# Fitting an antibody to CspD

How do you grip a surface where exposed aromatic rings sit beside charged loops? The rings call for nonpolar cover, while nearby charges and backbone groups need partners to replace the water they lose. This is the problem that the bacterial cold shock-like protein CspD poses for an antibody Fv.

Target sequence: MQTGKVKWFNNAKGFGFIIADEGPDEDLFAHYSAIQTDGYKSLKAGQLVKFETTPGPKGVHAVNIVPL

Starting Fv: VH: EVQLVESGGGLVQPGGSLRLSCAASGYTFSRNDIHWVRQAPGKGLEWVGMISPGDGETRFNPNFKDRFTISADTSKNTAYLQMNSLRAEDTAVYYCATVILTEGLRVYWGQGTLVTVSS VL: DIQMTQSPSSLSASVGDRVTITCKSSQSLDVEDEDISLLAWYQQKPGKAPKLLIYWGSYLASGVPSRFSGSGSGTDFTLTISSLQPEDFATYYCQQDYNRLWTFGQGTKVEIK

Predicted starting complex, target first:
Amino acid sequence: MQTGKVKWFNNAKGFGFIIADEGPDEDLFAHYSAIQTDGYKSLKAGQLVKFETTPGPKGVHAVNIVPL
Amino acid sequence: EVQLVESGGGLVQPGGSLRLSCAASGYTFSRNDIHWVRQAPGKGLEWVGMISPGDGETRFNPNFKDRFTISADTSKNTAYLQMNSLRAEDTAVYYCATVILTEGLRVYWGQGTLVTVSS
Amino acid sequence: DIQMTQSPSSLSASVGDRVTITCKSSQSLDVEDEDISLLAWYQQKPGKAPKLLIYWGSYLASGVPSRFSGSGSGTDFTLTISSLQPEDFATYYCQQDYNRLWTFGQGTKVEIK
Repeated sequence: MQTGKVKWFNNAKGFGFIIADEGPDEDLFAHYSAIQTDGYKSLKAGQLVKFETTPGPKGVHAVNIVPL
Repeated sequence: EVQLVESGGGLVQPGGSLRLSCAASGYTFSRNDIHWVRQAPGKGLEWVGMISPGDGETRFNPNFKDRFTISADTSKNTAYLQMNSLRAEDTAVYYCATVILTEGLRVYWGQGTLVTVSS
Repeated sequence: DIQMTQSPSSLSASVGDRVTITCKSSQSLDVEDEDISLLAWYQQKPGKAPKLLIYWGSYLASGVPSRFSGSGSGTDFTLTISSLQPEDFATYYCQQDYNRLWTFGQGTKVEIK
């Protein structure tokens, strides 16, 4: 797992972006289904997270997102 | 392996109530939403609503919000659909489904349970 | 609320044909400044639960044959079957998840001639 921060997350729409602490300076797509919490899946701007990345046809996105 | 099993369907009179169960196994129930979807005979899929089992938060298709409630019991890994004031147009197969996103997105469905609302 | 409209409602085709099914949404399903749309395609055979084929507009679900593909953006989306097989007799549904609410299209029945 790597670490980063939530750039922004729209809880009503169920998606947002994460910026990794290390690596390329690009936004990582984060879908709410990837959030690992016991309850309503939400994030807030500036929140510290652990996560993994996975490649897709439209770019790299975040999975297994654990709020810190 | 991920499994969802619906139960509790049957024949009910108009105006009656019925509680459906969705028993889940093979994944972390509290961390993955449960959706209820119905399908009337010969018709398309209609989303009923969902629950986040860990905190009980729900979202509904507005058509059902006044008559249906969704709950979950994390100690039993089971979600429930409580249907009240049933009408003939509520006759359908009721499915539960869960979305799991790891390396890719997967949607797991139960086999459905039939609810018949008839005099 | 987002409404989803599929066309055609049914079609007949021969094994080996290229088949296209369209889906229109009442508003854009795009993720801002990304090539991702929150649109999925499902296959359903009689008496069975739906099966996910495509998610996020164009991502092929695990175990789905590569003859299935999804395309489109904004409000207009297409499911393509590049070479129809006998096991592809089914009804196909598009589905949106843009507002954490699900909306299905009316379905498209594919019959093999």

All structures and binding effects here are computed predictions, not experimental findings. Antibody residues carry HC (heavy chain) or LC (light chain), and unprefixed residues belong to CspD. Numbering runs sequentially along each chain. Each round builds on, and is compared with, the best design so far.

## Asp38 and the aromatic face

Problem 1: Do HC Arg31Asn and LC Asp35Glu strengthen binding?

Solution: No, predicted binding weakens. LC Glu35 gains a salt bridge to Lys58, but HC Asn31 trades arginine's packing and salt bridge with Asp38 for a hydrogen bond to its backbone. The loss may outweigh the gain.

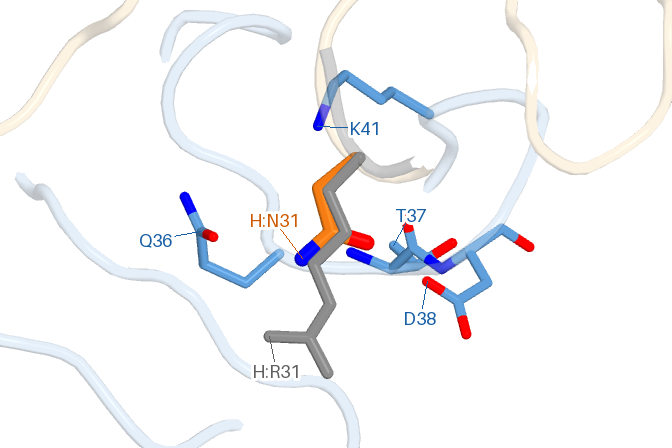
HC Arg31Asn near Asp38 and Lys41, with the old side chain gray, the new one orange and target residues blue. Each close-up shows one of several predicted models, with close polar atoms joined by dashes; the text follows the consensus of the predictions, so the two can differ.

Problem 2: What do HC Arg31Gln, LC Tyr59Arg, LC Asp97Ile and LC Tyr98Thr do to affinity?

Solution: They lower predicted affinity sharply. The variant cannot be placed reliably, so its contacts are unknown. The original residues meet Asp38, the Gly56–Lys58 loop, Tyr32, Lys13 and Phe15, so several footholds may fail together.

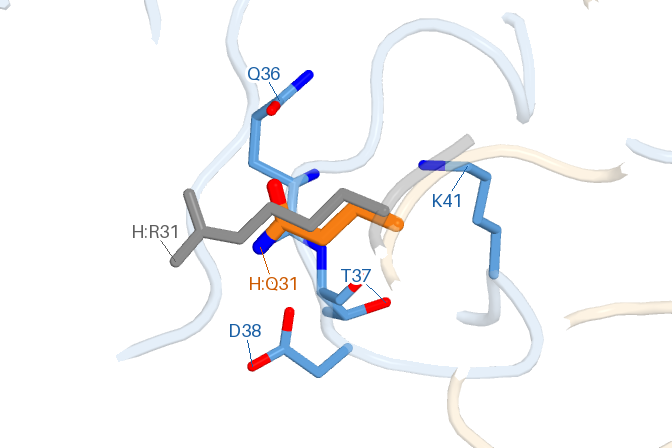
HC Arg31Gln near Asp38 and Lys41, overlaid on the earlier design's pose.

Problem 3: What is the impact of LC Glu32Asp and LC Tyr98Trp on binding strength?

Solution: Predicted strength decreases. The shorter LC Asp32 no longer rests against Phe15. LC Trp98 still covers Lys13 and Phe15 but lacks tyrosine's hydrogen bond to Lys13, and LC Asp97 lets go of Tyr32.

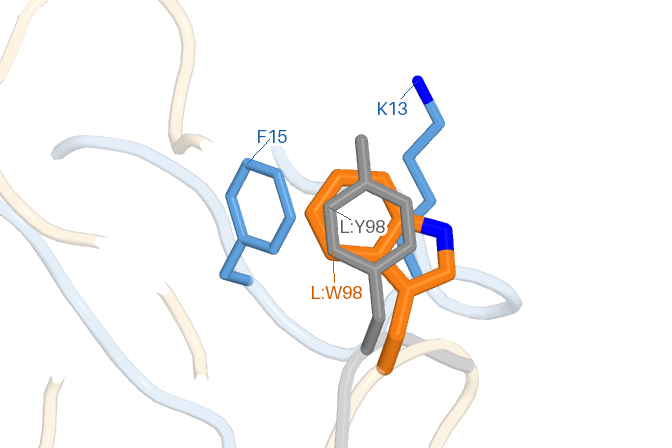
LC Tyr98Trp beside Lys13 and Phe15.

## Around CspD's Tyr32 and Tyr40

Problem 4: Do LC Trp56Thr and LC Arg100Asn bring tighter binding?

Solution: No, predicted binding is far weaker, and no trustworthy complex emerges. The tryptophan lies against Phe29, His31 and His61, while the arginine hydrogen-bonds to Tyr40 and the backbones of Asn11 and Lys41. Smaller side chains probably cannot span either patch.

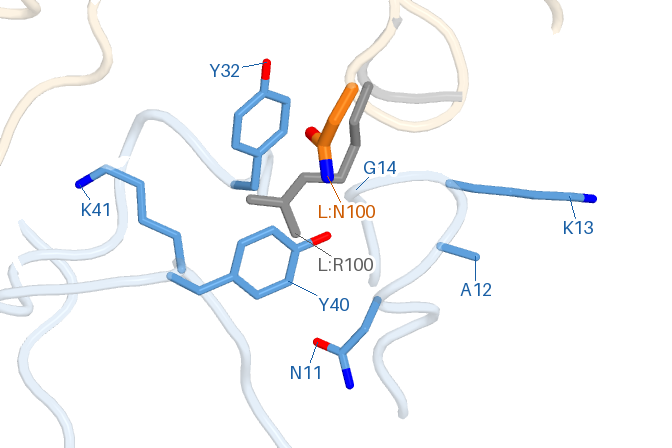
LC Arg100Asn near Asn11, Tyr32, Tyr40 and Lys41, overlaid on the earlier design's pose.

Problem 5: What happens to affinity with HC Arg31Leu, HC Gly54Asn, HC Leu101Met and LC Tyr98His?

Solution: Predicted affinity falls steeply. HC Asn54 adds hydrogen bonds to the Thr37–Gly39 backbone, and HC Met101 keeps leucine's partners. However, Asp38 loses its salt bridge and its hydrogen bond from HC Ser30, while LC His98 makes no hydrogen bond to Lys13. These polar losses may dominate.

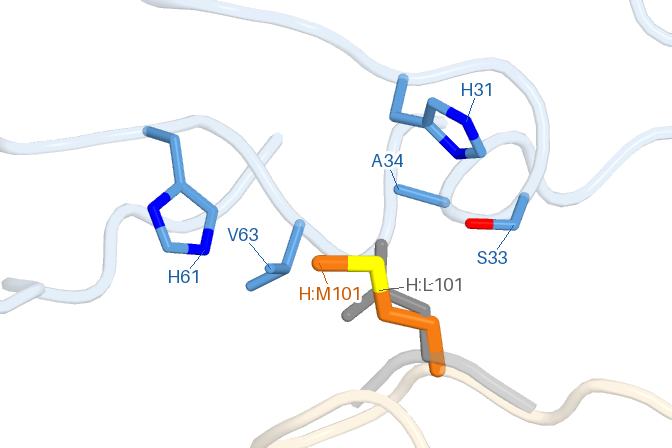
HC Leu101Met beside Ser33, Ala34 and Val63.

Problem 6: How do HC Leu101Met and LC Arg100Phe affect binding strength?

Solution: Computed strength decreases. Methionine again preserves leucine's contacts. LC Phe100 keeps much of arginine's packing but none of its hydrogen bonds, and Tyr40 also loses contacts with HC Asp55 and HC Arg59. A looser hold on Tyr40 is a plausible cause.

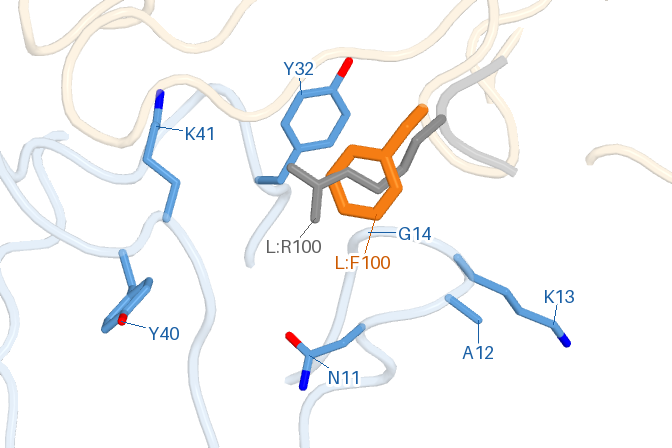
LC Arg100Phe among Lys13, Tyr32 and Tyr40.

Problem 7: Do HC Asp33Tyr and LC Asn99Asp strengthen binding?

Solution: Yes, stronger binding is predicted, and both mutations carry forward. Where aspartate only grazes Tyr32, HC Tyr33 nestles against Tyr32, Tyr40 and Lys41 and hydrogen-bonds to the Lys41 backbone. LC position 99 stays peripheral, so the new ring seems the likelier contributor, though it is not tested alone.

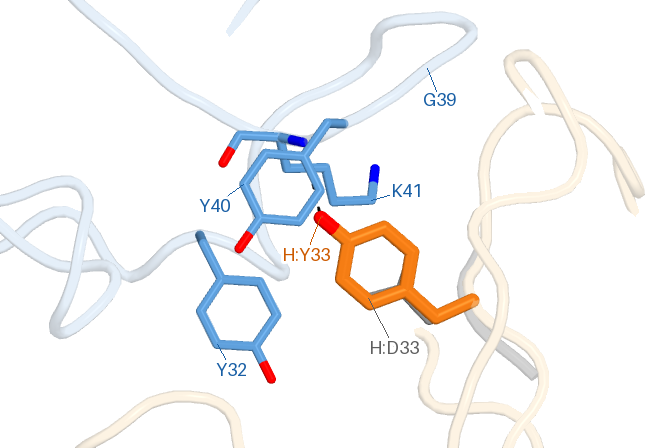
HC Asp33Tyr with Tyr32, Tyr40 and Lys41.

Problem 8: What do HC Glu57Lys and HC Glu103Lys do to affinity?

Solution: They raise predicted affinity, and both are kept. HC Lys57 leans on Tyr40 as glutamate does, HC Lys103 only skims Thr54 and His61, and HC Ser52 gains packing against Tyr40. These small shifts explain little, although shedding negative charge may suit this target.

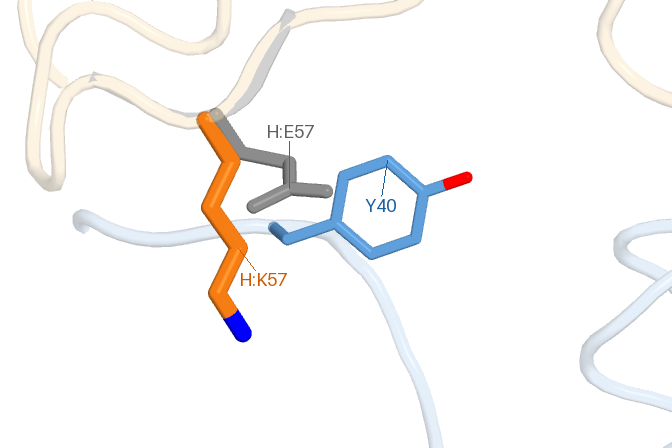
HC Glu57Lys next to Tyr40.

## The CDR-L1 and CDR-H2 flanks

Problem 9: What is the impact of LC Glu34Asp and LC Asp35Glu?

Solution: Predicted binding strength is essentially unaffected, and neither is kept. Contacts with Phe17 and Lys58 persist, and LC Glu35 again forms a salt bridge to Lys58. That pairing may barely repay the cost of displacing water.

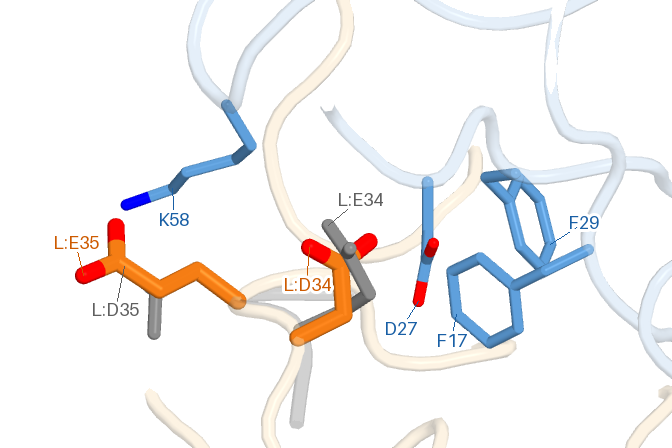
LC Glu34Asp and LC Asp35Glu near Phe17, Phe29 and Lys58.

Problem 10: Do HC Arg59Gln and LC Trp102Arg improve on the best design so far?

Solution: No, modelled binding weakens greatly. Tyr40 loses its hydrogen bond from HC Arg59 and its packing with HC Ser52, though it gains HC Met50. LC position 102 hardly reaches Tyr32 in either form, so any cost there may arise within the antibody.

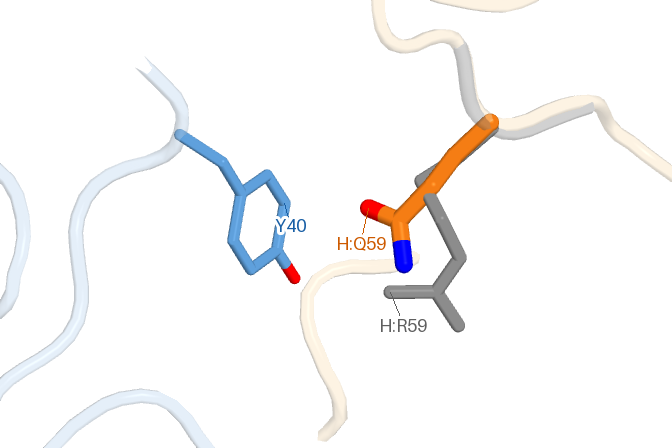
HC Arg59Gln next to Tyr40.

Problem 11: What do HC Ser52Arg, LC Val31Ile, LC Ile36Pro and LC Asp99Tyr do to affinity?

Solution: They lower predicted affinity greatly. LC Ile31 and LC Pro36 retain their phenylalanine partners, and LC Tyr99 gains a backbone hydrogen bond with Lys13. But HC Arg52 bonds to the backbone at Ile35 and Thr37 instead of Gly39 and Tyr40, and HC Tyr33 and HC Lys57 lose Tyr40. Arginine's bulk may displace that loop.

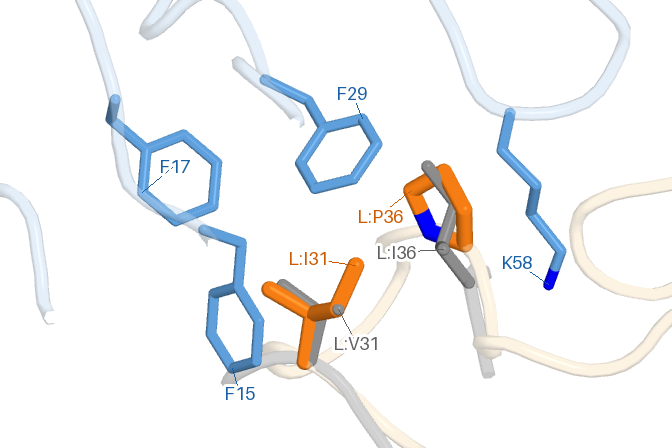
LC Val31Ile and LC Ile36Pro with Phe15, Phe17, Phe29 and Lys58.

## CspD's short helix and its neighbors

Problem 12: How do HC Tyr33Leu, HC Thr102Ile, LC Asp97Glu and LC Arg100Phe affect binding strength?

Solution: Predicted strength drops sharply. HC Leu33 keeps only Tyr32, LC Glu97 switches from Tyr32 to His31, and HC Ile102 finds no lasting partner. Neither HC Leu33 nor LC Phe100 retains its predecessor's hydrogen bonding to the target backbone, suggesting that packing alone is insufficient here.

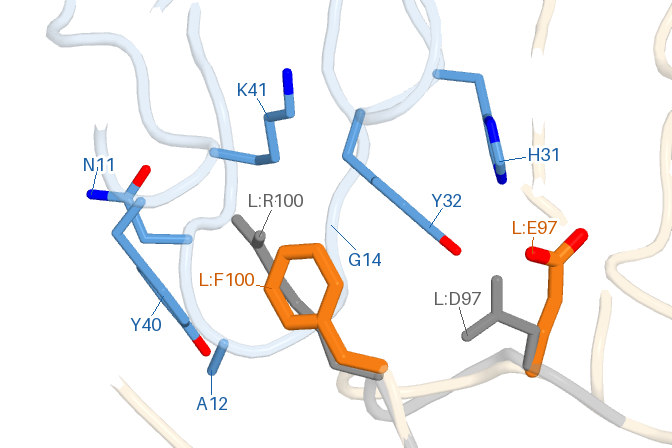
LC Arg100Phe and LC Asp97Glu around His31, Tyr32, Tyr40 and Lys41.

Problem 13: Do HC Asn32Tyr, LC Glu34Asp, LC Leu38Ile and LC Leu101Pro bring stronger binding?

Solution: Yes, predicted binding strengthens, and all four carry forward. HC Tyr32 hydrogen-bonds to Gln36, where asparagine has no stable contact. LC Ile38 keeps Phe15 and swaps His31 for Phe29, LC Asp34 leaves Phe17, and LC position 101 stays off the target. HC Val99 and HC Leu101 gain contacts with Ser33, while LC Arg100 loses Asn11 and Gly14. The interface appears to resettle, and no single mutation can take the credit.

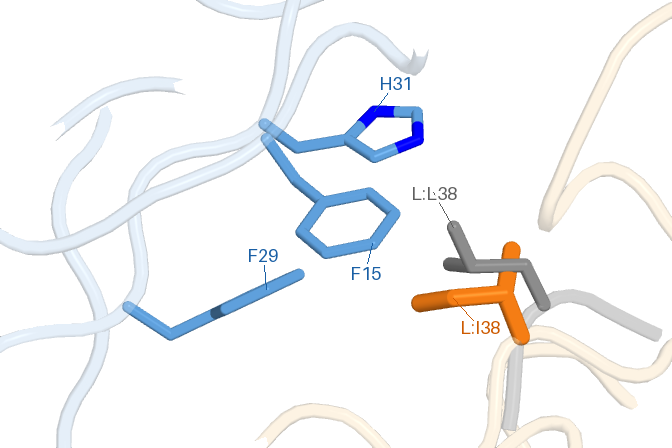
LC Leu38Ile beside Phe15, Phe29 and His31.

Problem 14: What happens to affinity with HC Asp55Ser and HC Leu101His?

Solution: Predicted affinity falls. HC His101 keeps leucine's contacts and adds a hydrogen bond to His61, but HC Ser55 gives up aspartate's bond to the Tyr40 backbone. LC Ile36 and LC Tyr59 also lose interactions with Lys58, so the losses plausibly exceed the gain.

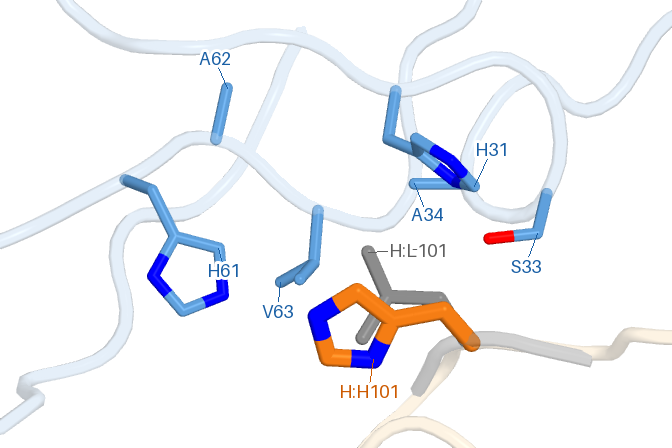
HC Leu101His among Ser33, Ala34, His61 and Val63.

Problem 15: What is the impact of HC Val99Lys and LC Tyr98Glu?

Solution: Computed binding strength decreases greatly. LC Glu98 forms a salt bridge with Lys13 and still meets Phe15, but HC Lys99 loses valine's snug contact with Ser33, and the hold on Lys58 loosens. Charges may be poorly tolerated at these packed positions.

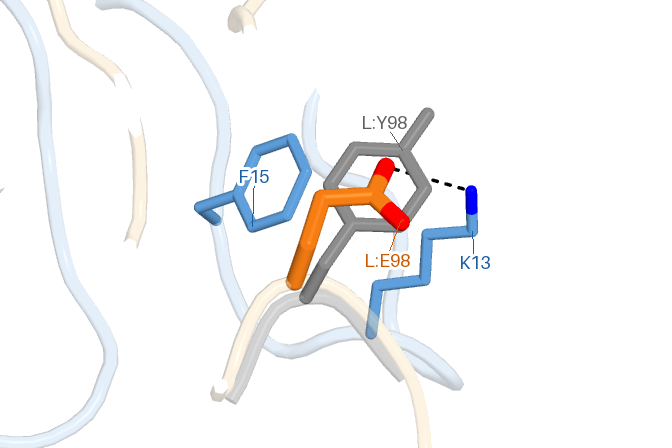
LC Tyr98Glu beside Lys13 and Phe15.

## The whole interface

The best design overall combines the mutations from rounds 7, 8 and 13. It is predicted to bind far better than the starting Fv, with a confidently modelled interface.

Final Fv: VH: EVQLVESGGGLVQPGGSLRLSCAASGYTFSRYYIHWVRQAPGKGLEWVGMISPGDGKTRFNPNFKDRFTISADTSKNTAYLQMNSLRAEDTAVYYCATVILTKGLRVYWGQGTLVTVSS VL: DIQMTQSPSSLSASVGDRVTITCKSSQSLDVEDDDISILAWYQQKPGKAPKLLIYWGSYLASGVPSRFSGSGSGTDFTLTISSLQPEDFATYYCQQDYDRPWTFGQGTKVEIK

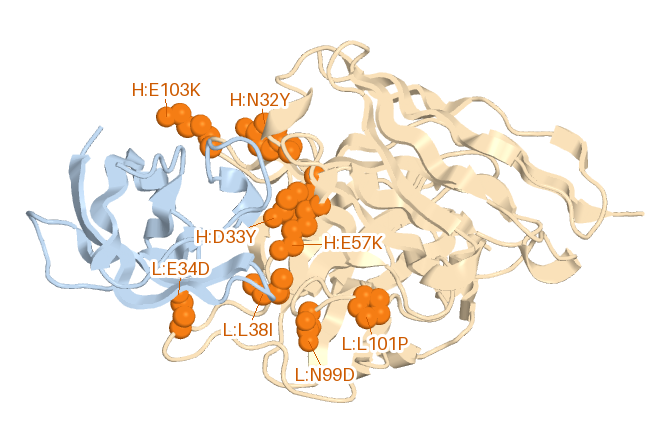
The final complex, with CspD pale blue, the Fv pale orange and side chains that differ from the start as orange spheres.

What does CspD want from a binder? On the aromatic face, the predictions favor nonpolar cover: LC Val31, LC Ile36 and LC Ile38 over the phenylalanines, and LC Trp56 against Phe29, His31 and His61. Along the helix, they favor aliphatic HC Val99 and HC Leu101, with LC Asp97 bonding to Tyr32.

At the loops, they favor tyrosines able to hydrogen-bond: HC Tyr32 to Gln36, HC Tyr33 to Lys41, LC Tyr59 to Lys58 and LC Tyr98 to Lys13. Around Tyr40, they favor small HC Ser52, hydrogen-bonding HC Asp55 and HC Arg59, and long HC Lys57. Arginine looks safest at HC 31 and LC 100, although the latter is not among the final model's main contacts.

Because the mutations come in groups, these preferences remain inferences. The predictions argue against loosening the hold on Tyr40, shrinking the large aromatic side chains, or giving up established hydrogen bonds and packing for a new contact elsewhere.